Interviewer: How does a nanobody grip a surface where greasy side chains lie among acidic ones, and covering a charge means stripping away its water? That is the problem posed by this DUF6894 family protein from Bradyrhizobium sp. CCGB12.

The target sequence, possibly one domain of the protein, is: MARHERIRVPLDSREMAMPEPPAPLPVFPGMTFFHFDLYDGNEDHTDEDGNDLPDVPAARRLAIEALGQMIIDAGVKDQHGLKAVTVRDARGEVLRVSANIIVSTP

The starting nanobody is: EVQLQASGGGLVQAGGSLRLSCAASRSFLTRADRGWYRQAPGKQRELVASISSGGSTNYPDSVKGRFAISRDNAENTVYLQMNSLKPEDTAVYYCNTELVGVISFWGQGTQVTVSS

Computed backbone of the complex, before any changes:
């Protein structure tokens, strides 16, 4: 699973007990480093690795796609409630996409 | 917290077989891309096998024909069948799940040691 140069720059080559990214790298020209945190209604997942992407719209599109996958999995497991993806950069939260699955019966 | 628990490692003679398994703790990852990586001391971590949500598999030449990845979505588990093991397969093996190509989840490693 290749990441922009972070994998080619051995970010954990000396220790592999738990995969962790190193401290955030400087952004490359034309790219911004983003993290995608997930909330599935029960537990959070903090994205420690991060990724370089061209801009906020690119990150937004992937956040929406990730949310869609969580909704599909929720349907398979008959899970309801709030699902969310939060996008962060070096300054903090950039955006958040969410959906709330509510089942109403007459 | 999402957890990936890898198991099945151990010591085996050259030519032998092992089957690794990796269970995911959250069901929303069952349709994600899954993979196995390995790292030997002093070497970079390398992909060993991947399987997409649609079931497509990929292997580097070093293991192609000897290793087989499979998934059981009902059990949130991915497997690596390793056959015809060689001493150079000795490494810590890690499982990985990647959501939408950008969100990685990593498991704890399991040691595989192949003796002559």
């Amino acid at each position: 699973m290749a990441r922009h140069e972070r994998i080619r720059v051995p970010l954990d080559s000396r220790e592999m007990a738990m995969p962790e990214p190193p401290a955030p790298l400087p952004v490359f020209p034309g790219m911004t480093f983003f993290h995608f945190d997930l909330y599935d209604g029960n537990e959070d997942h903090t994205d420690e690795d991060g990724n370089d992407l061209p801009d906020v719209p690119a990150a937004r599109r992937l956040a929406i796609e990730a949310l869609g996958q969580m909704i599909i999995d929720a349907g398979v497991k008959d899970q309801h409630g709030l699902k969310a993806v939060t996008v962060r950069d070096a300054r903090g939260e950039v955006l958040r996409v969410s959906a709330n699955i509510i089942v109403s019966t007459p | 917290e999402v957890q990936l628990q890898a198991s099945g490692g151990g010591l085996v003679q050259a030519g032998g077989s092992l089957r690794l398994s990796c269970a995911a703790s959250r069901s929303f990852l069952t349709r994600a891309d899954r993979g196995w990586y390995r790292q030997a001391p002093g070497k970079q971590r390398e992909l060993v096998a991947s399987i997409s949500s649609g079931g497509s598999t990929n292997y580097p030449d070093s293991v192609k024909g000897r290793f087989a990845i499979s998934r059981d979505n009902a059990e949130n588990t991915v497997y690596l069948q390793m056959n015809s093991l060689k001493p150079e397969d000795t490494a810590v093996y890690y499982c990985n799940t990647e959501l939408v190509g950008v969100i990685s989840f990593w498991g704890q490693g399991t040691q595989v040691t192949v003796s002559s």

Designer: All structures and outcomes here are computed, so any statement about binding is a prediction from a modeled interface. Numbering runs sequentially along each chain, without an antibody scheme. At the start, the binder's CDR1 lies against target residues including D40, M70 and D73, while CDR3 reaches F36, L38 and L62. Each step is compared with the incumbent, the best design so far.

Interviewer: Take I103->L in CDR3. The isoleucine rests against the target's F36 and L38.

Designer: It ranks lower, and no reliable pose emerges. Leucine is equally greasy but branches farther from the backbone, so shape may matter here.

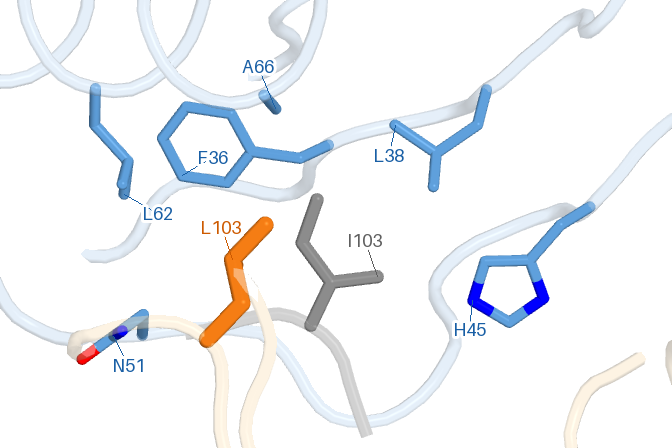
I103->L near target F36, L38 and L62, with the old side chain gray, the new one orange and target residues blue. In every panel, a dashed line is a polar contact in that particular model; the description keeps to bonds found in a majority of the models.

Interviewer: What about I103->F, putting a ring against the same F36 and L38?

Designer: That also ranks below the start, with its placement uncertain. A rigid ring presumably fits poorly where the compact isoleucine sits.

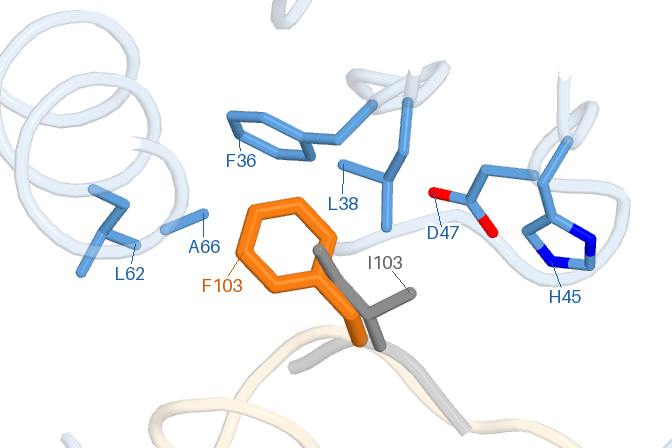
I103->F with target F36, L38, H45 and L62.

Interviewer: In CDR1, S27 touches the target's K77. How does S27->N do?

Designer: The design ranks lower. Asparagine can form hydrogen bonds, as serine can, but without a dependable pose the contacts offer no explanation.

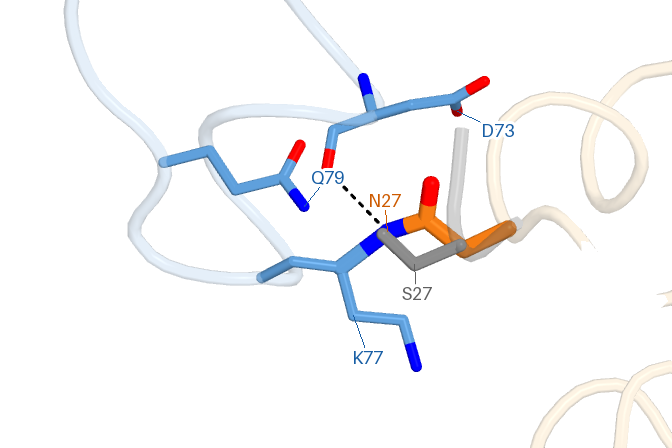
S27->N with target D73, K77 and Q79.

Interviewer: F28 lies against the target's L38, D40, M70 and D73. What happens with F28->G?

Designer: It ranks lower and has no trustworthy pose. Glycine removes the ring and frees the backbone, which probably costs both packing and loop order.

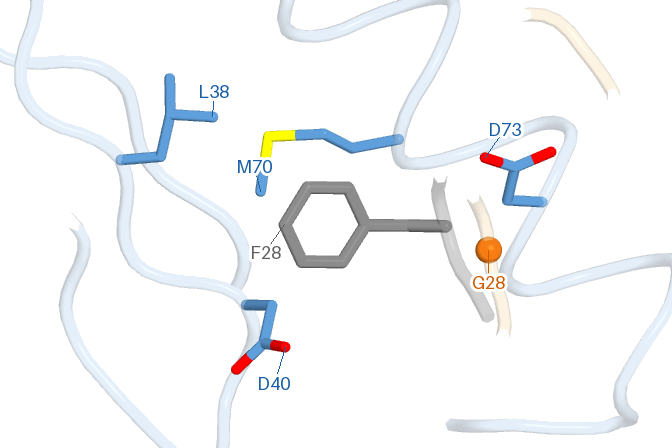
F28->G, laid onto the earlier design's pose, with target L38, D40, M70 and D73.

Interviewer: Consider V102->M in CDR3. The valine contacts the target's F36, N51 and L62, with a backbone hydrogen bond to N51.

Designer: This ranks far higher and becomes the incumbent. Methionine keeps the N51 bond and the contacts with N51 and L62, but leaves F36. The pose shifts: binder R26 gives up its salt bridges to D40 and E43, the backbones of R26 and S27 bond to K77, and S27 also bonds to D40. The flexible side chain may let the whole binder settle differently, so the gain need not be local.

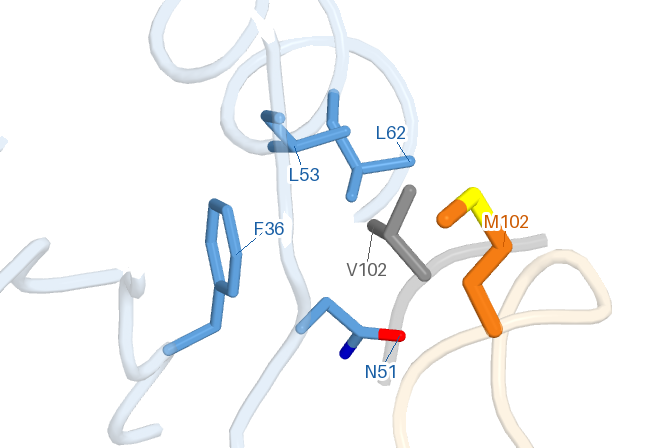
V102->M with target F36, N51, L53 and L62.

Interviewer: In that pose, F28 touches the target's H45 and its backbone bonds to K77. What does F28->Y do?

Designer: It ranks much lower. Tyrosine sits against L38 and D73, with its backbone bonding to D73. Binder R26 regains its salt bridges, while R26 and S27 lose their bonds to K77. The added hydroxyl seems to disfavor the new CDR1 arrangement, and the salt bridges apparently cannot compensate.

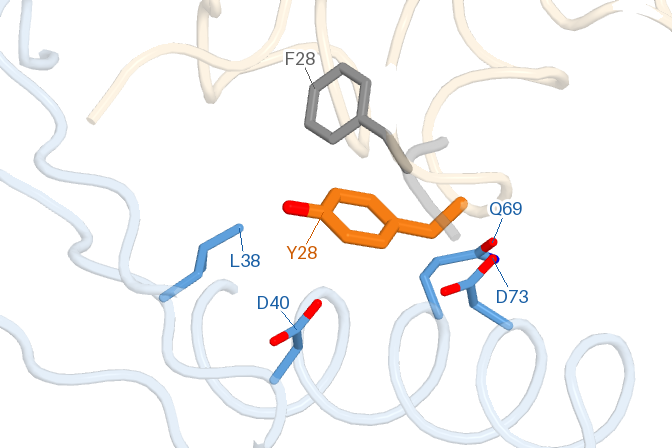
F28->Y with target L38, D40, Q69 and D73, the old binder laid onto the new pose.

Interviewer: Next is S27->N/L29->Y. The serine bonds to target D40 and K77 and touches N42, while the leucine meets M70 and D73.

Designer: The pair ranks far below the incumbent. Tyrosine extends to L38 and H45, but asparagine only grazes D40, K77 and Q79, and binder R26 and T30 lose their bonds to K77 as the pose moves. That disrupted network is a plausible cause, though either mutation could be responsible.

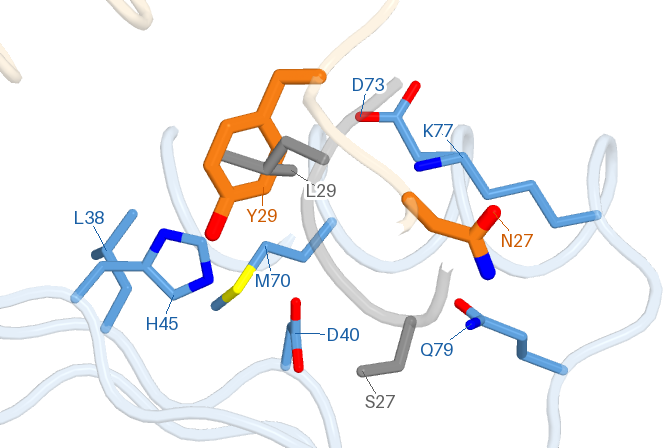
S27->N/L29->Y with target L38, D40, H45, M70, D73 and K77.

Interviewer: And S27->Q alone, replacing that serine beside D40, N42 and K77?

Designer: The ranking is essentially unchanged, so serine stays. In a shifted pose, glutamine keeps the N42 contact and the backbone bond to K77, and bonds to Q79 instead of D40. One polar partner may simply substitute for another.

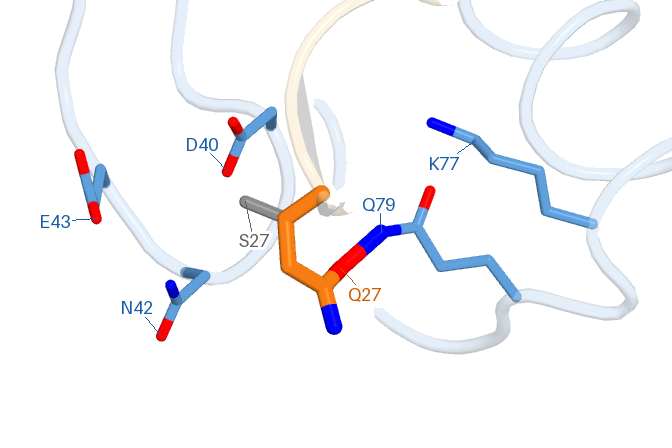
S27->Q with target D40, N42, K77 and Q79.

Interviewer: S27->R/M102->H changes that serine along with the methionine touching target N51 and L62. How does it fare?

Designer: Far lower, with no credible pose. Arginine would bring a positive charge near K77, and histidine a polar ring near L62. Either might be unwelcome, but their effects cannot be separated.

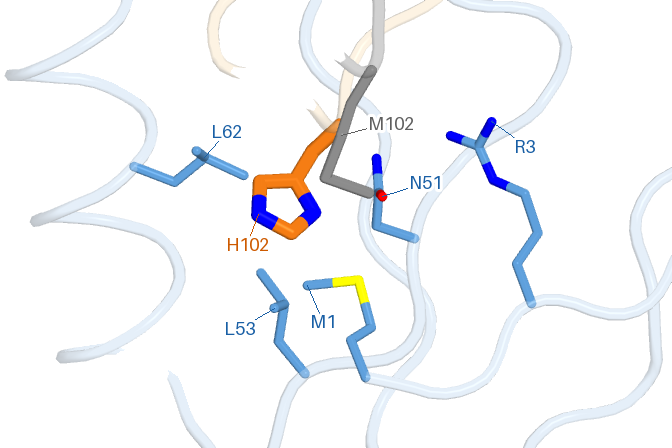
M102->H with target N51, L53 and L62.

Interviewer: Then R31->Q/E98->R. R31 touches the target's V76, and its backbone bonds to Q69 and D73. E98, in CDR3, has no lasting target contact.

Designer: This ranks higher, and both mutations carry forward. The pose shifts, and glutamine lies against D73 and V76, keeping the backbone bond to D73 but not Q69. R98 finds no consistent partner either. The pair makes the binder more positive, which might suit this acidic surface, but neither mutation can claim the credit alone.

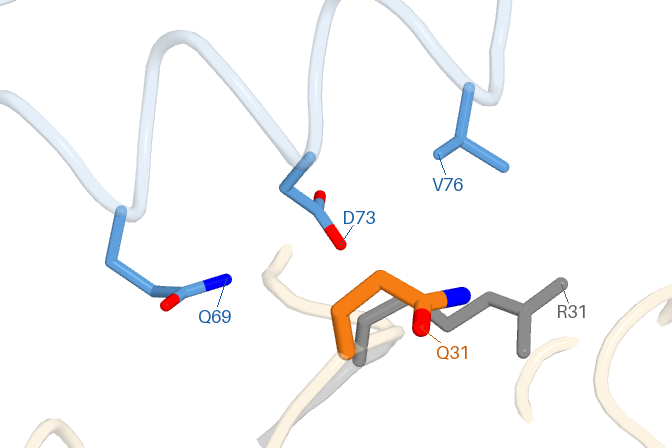
R31->Q with target Q69, D73 and V76.

Interviewer: What about F28->W/S104->Y? F28 now has backbone bonds to target D40 and K77 and still touches H45. S104, in CDR3, just brushes D47 and D49.

Designer: Together they rank much lower. Tryptophan reaches L38 and bonds to H45, but the backbone bond to D40 disappears, and tyrosine remains peripheral. As the pose moves, binder S27 loses a bond to N42 and W106 loses packing against D49. The extra bulk may displace neighboring contacts, though it could come from either position.

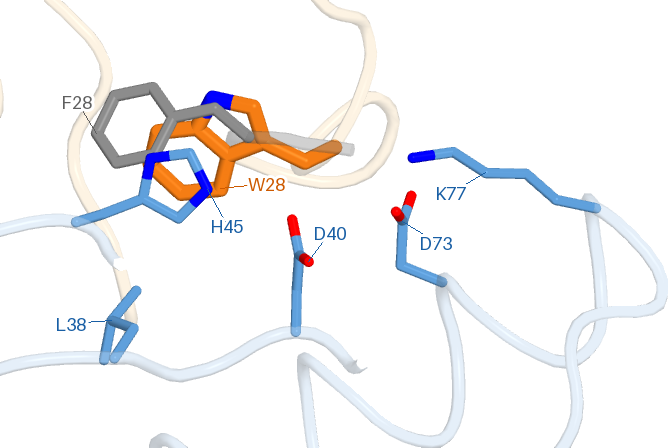
F28->W with target L38, D40, H45 and K77.

Interviewer: Y59, in CDR2, makes no persistent contact with the target. What does Y59->V do?

Designer: It ranks about level and is not kept. Valine makes no steady contact either, so the interface is probably indifferent to the swap.

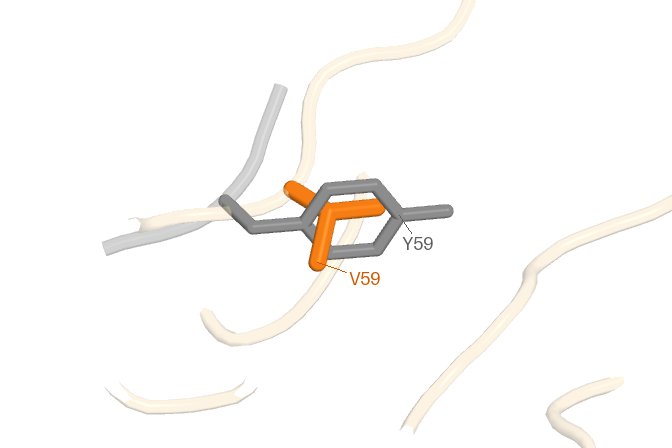
Y59->V, with no target residue close enough to draw.

Interviewer: Now G101->E/S104->F. The glycine has no steady partner, and the serine skims the target's D47 and D49.

Designer: That combination ranks far lower. Glutamate finds no partner and phenylalanine hardly reaches D47. Elsewhere, binder M102 loses L62, L29 loses M70 and S27 loses its N42 bond. Replacing glycine may strain CDR3, the new acid may be repelled, or the ring may fit badly. The pair leaves that open.

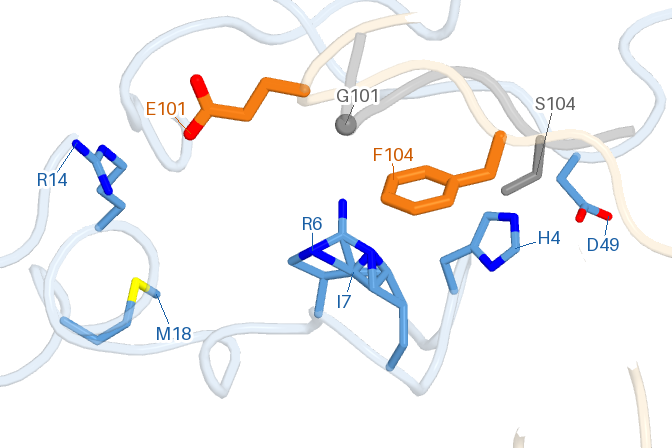
G101->E/S104->F with target H4, R6, R14, M18 and D49.

Interviewer: And S104->T by itself, at that same edge near D47 and D49?

Designer: It ties with the incumbent, which stays. Threonine brushes the same aspartates, and its extra methyl appears to have little to press against.

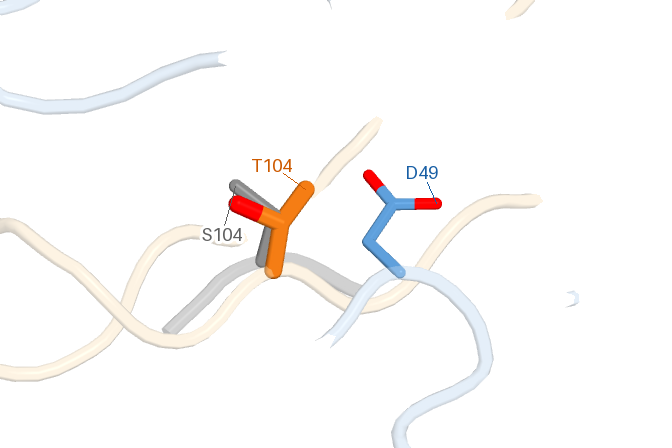
S104->T with target D49.

Interviewer: S50->H/Y59->M alters CDR2 residues that have no stable contact with the target. What follows?

Designer: The design ranks about the same and is set aside. The pose shifts, but neither new residue engages the target consistently, which likely explains the small effect.

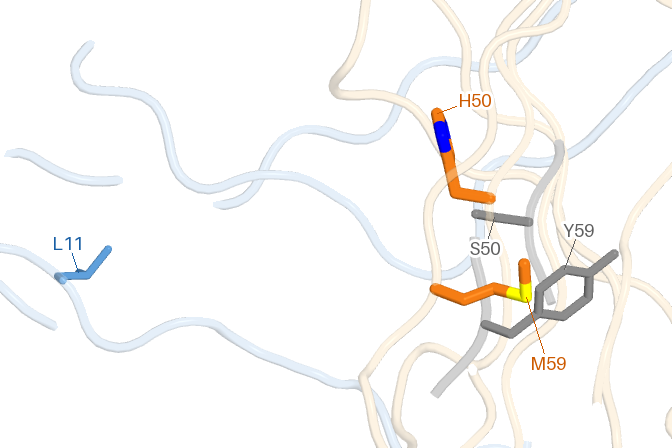
S50->H/Y59->M with target L11.

Interviewer: In CDR3, V100 touches the target's E65. What about V100->L?

Designer: It ranks higher and takes over as the incumbent. Leucine spans E65, A66 and Q69 on a target helix, although binder L99 loses contact with L38. Glutamate and glutamine have nonpolar stems, and the longer side chain probably covers those and the alanine better than valine does.

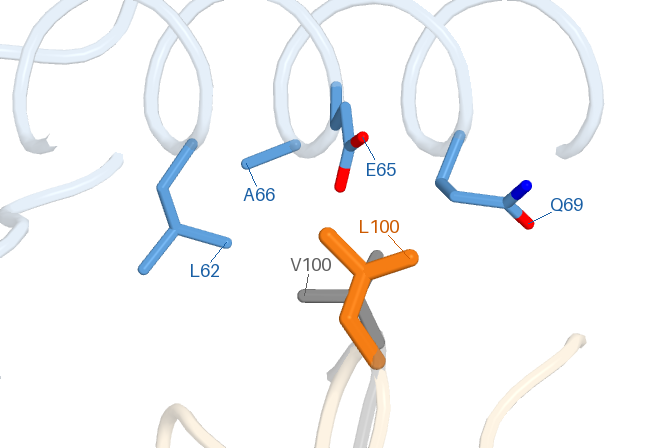
V100->L with target L62, E65, A66 and Q69.

Interviewer: I103 now sits against the target's F36, D47 and L62. How does I103->K fare?

Designer: It ranks far lower, and the pose becomes unreliable. Lysine could in principle pair with D47, but it would probably have to bury its charge beside F36 and L62, while giving up isoleucine's branched shape.

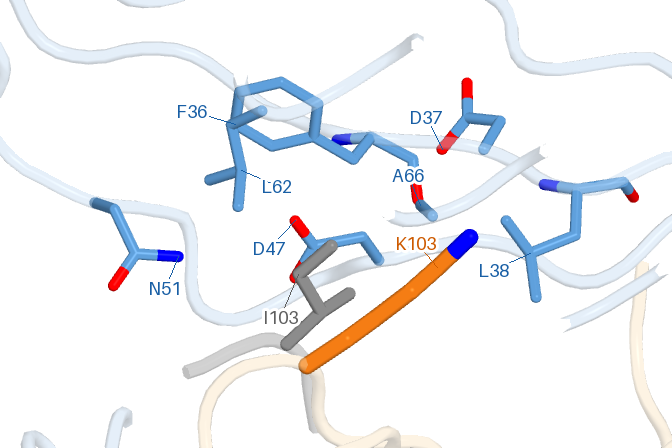
I103->K, laid onto the earlier design's pose, with target F36, L38, D47 and L62.

Interviewer: Which design comes out best overall?

Designer: The one carrying R31->Q/E98->R/V100->L/M102, where M102 comes from V102->M. It ranks far higher than the start, and its modeled interface is confident.

Its sequence is: EVQLQASGGGLVQAGGSLRLSCAASRSFLTQADRGWYRQAPGKQRELVASISSGGSTNYPDSVKGRFAISRDNAENTVYLQMNSLKPEDTAVYYCNTRLLGMISFWGQGTQVTVSS

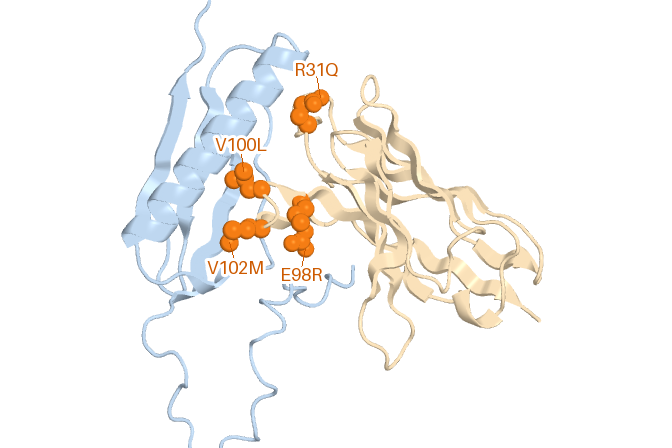
The whole final complex, with the target pale blue, the binder pale orange and side chains that differ from the start as orange spheres.

Interviewer: So what does this target want from a binder?

Designer: The predictions favor a nonpolar CDR3 fitted to the target's greasy patch. That means leucine at 100 along E65, A66 and Q69, methionine at 102 against N51 and L62, and isoleucine at 103 against F36 and L62, where leucine, phenylalanine and lysine all rank lower. Binder L99, F105 and W106 extend that surface, although they are never varied.

In CDR1, they favor a loop whose backbone can bond to the target's D40, D73 and K77, even at the expense of R26's salt bridges. Position 27 suits serine or glutamine, 28 suits phenylalanine, and leucine at 29 covers L38 and M70. Q31 and R98 are supported only as a pair.

The changes to avoid are glycine or tyrosine at 28, asparagine at 27 and a positive charge at 103. Large rings at 28, 29 or 104, histidine at 102, arginine at 27 and glutamate at 101 also appear in paired mutations that rank far lower, so they warrant caution without being individually to blame. A small polar residue is enough at 104, and the CDR2 changes tried make little difference to predicted binding.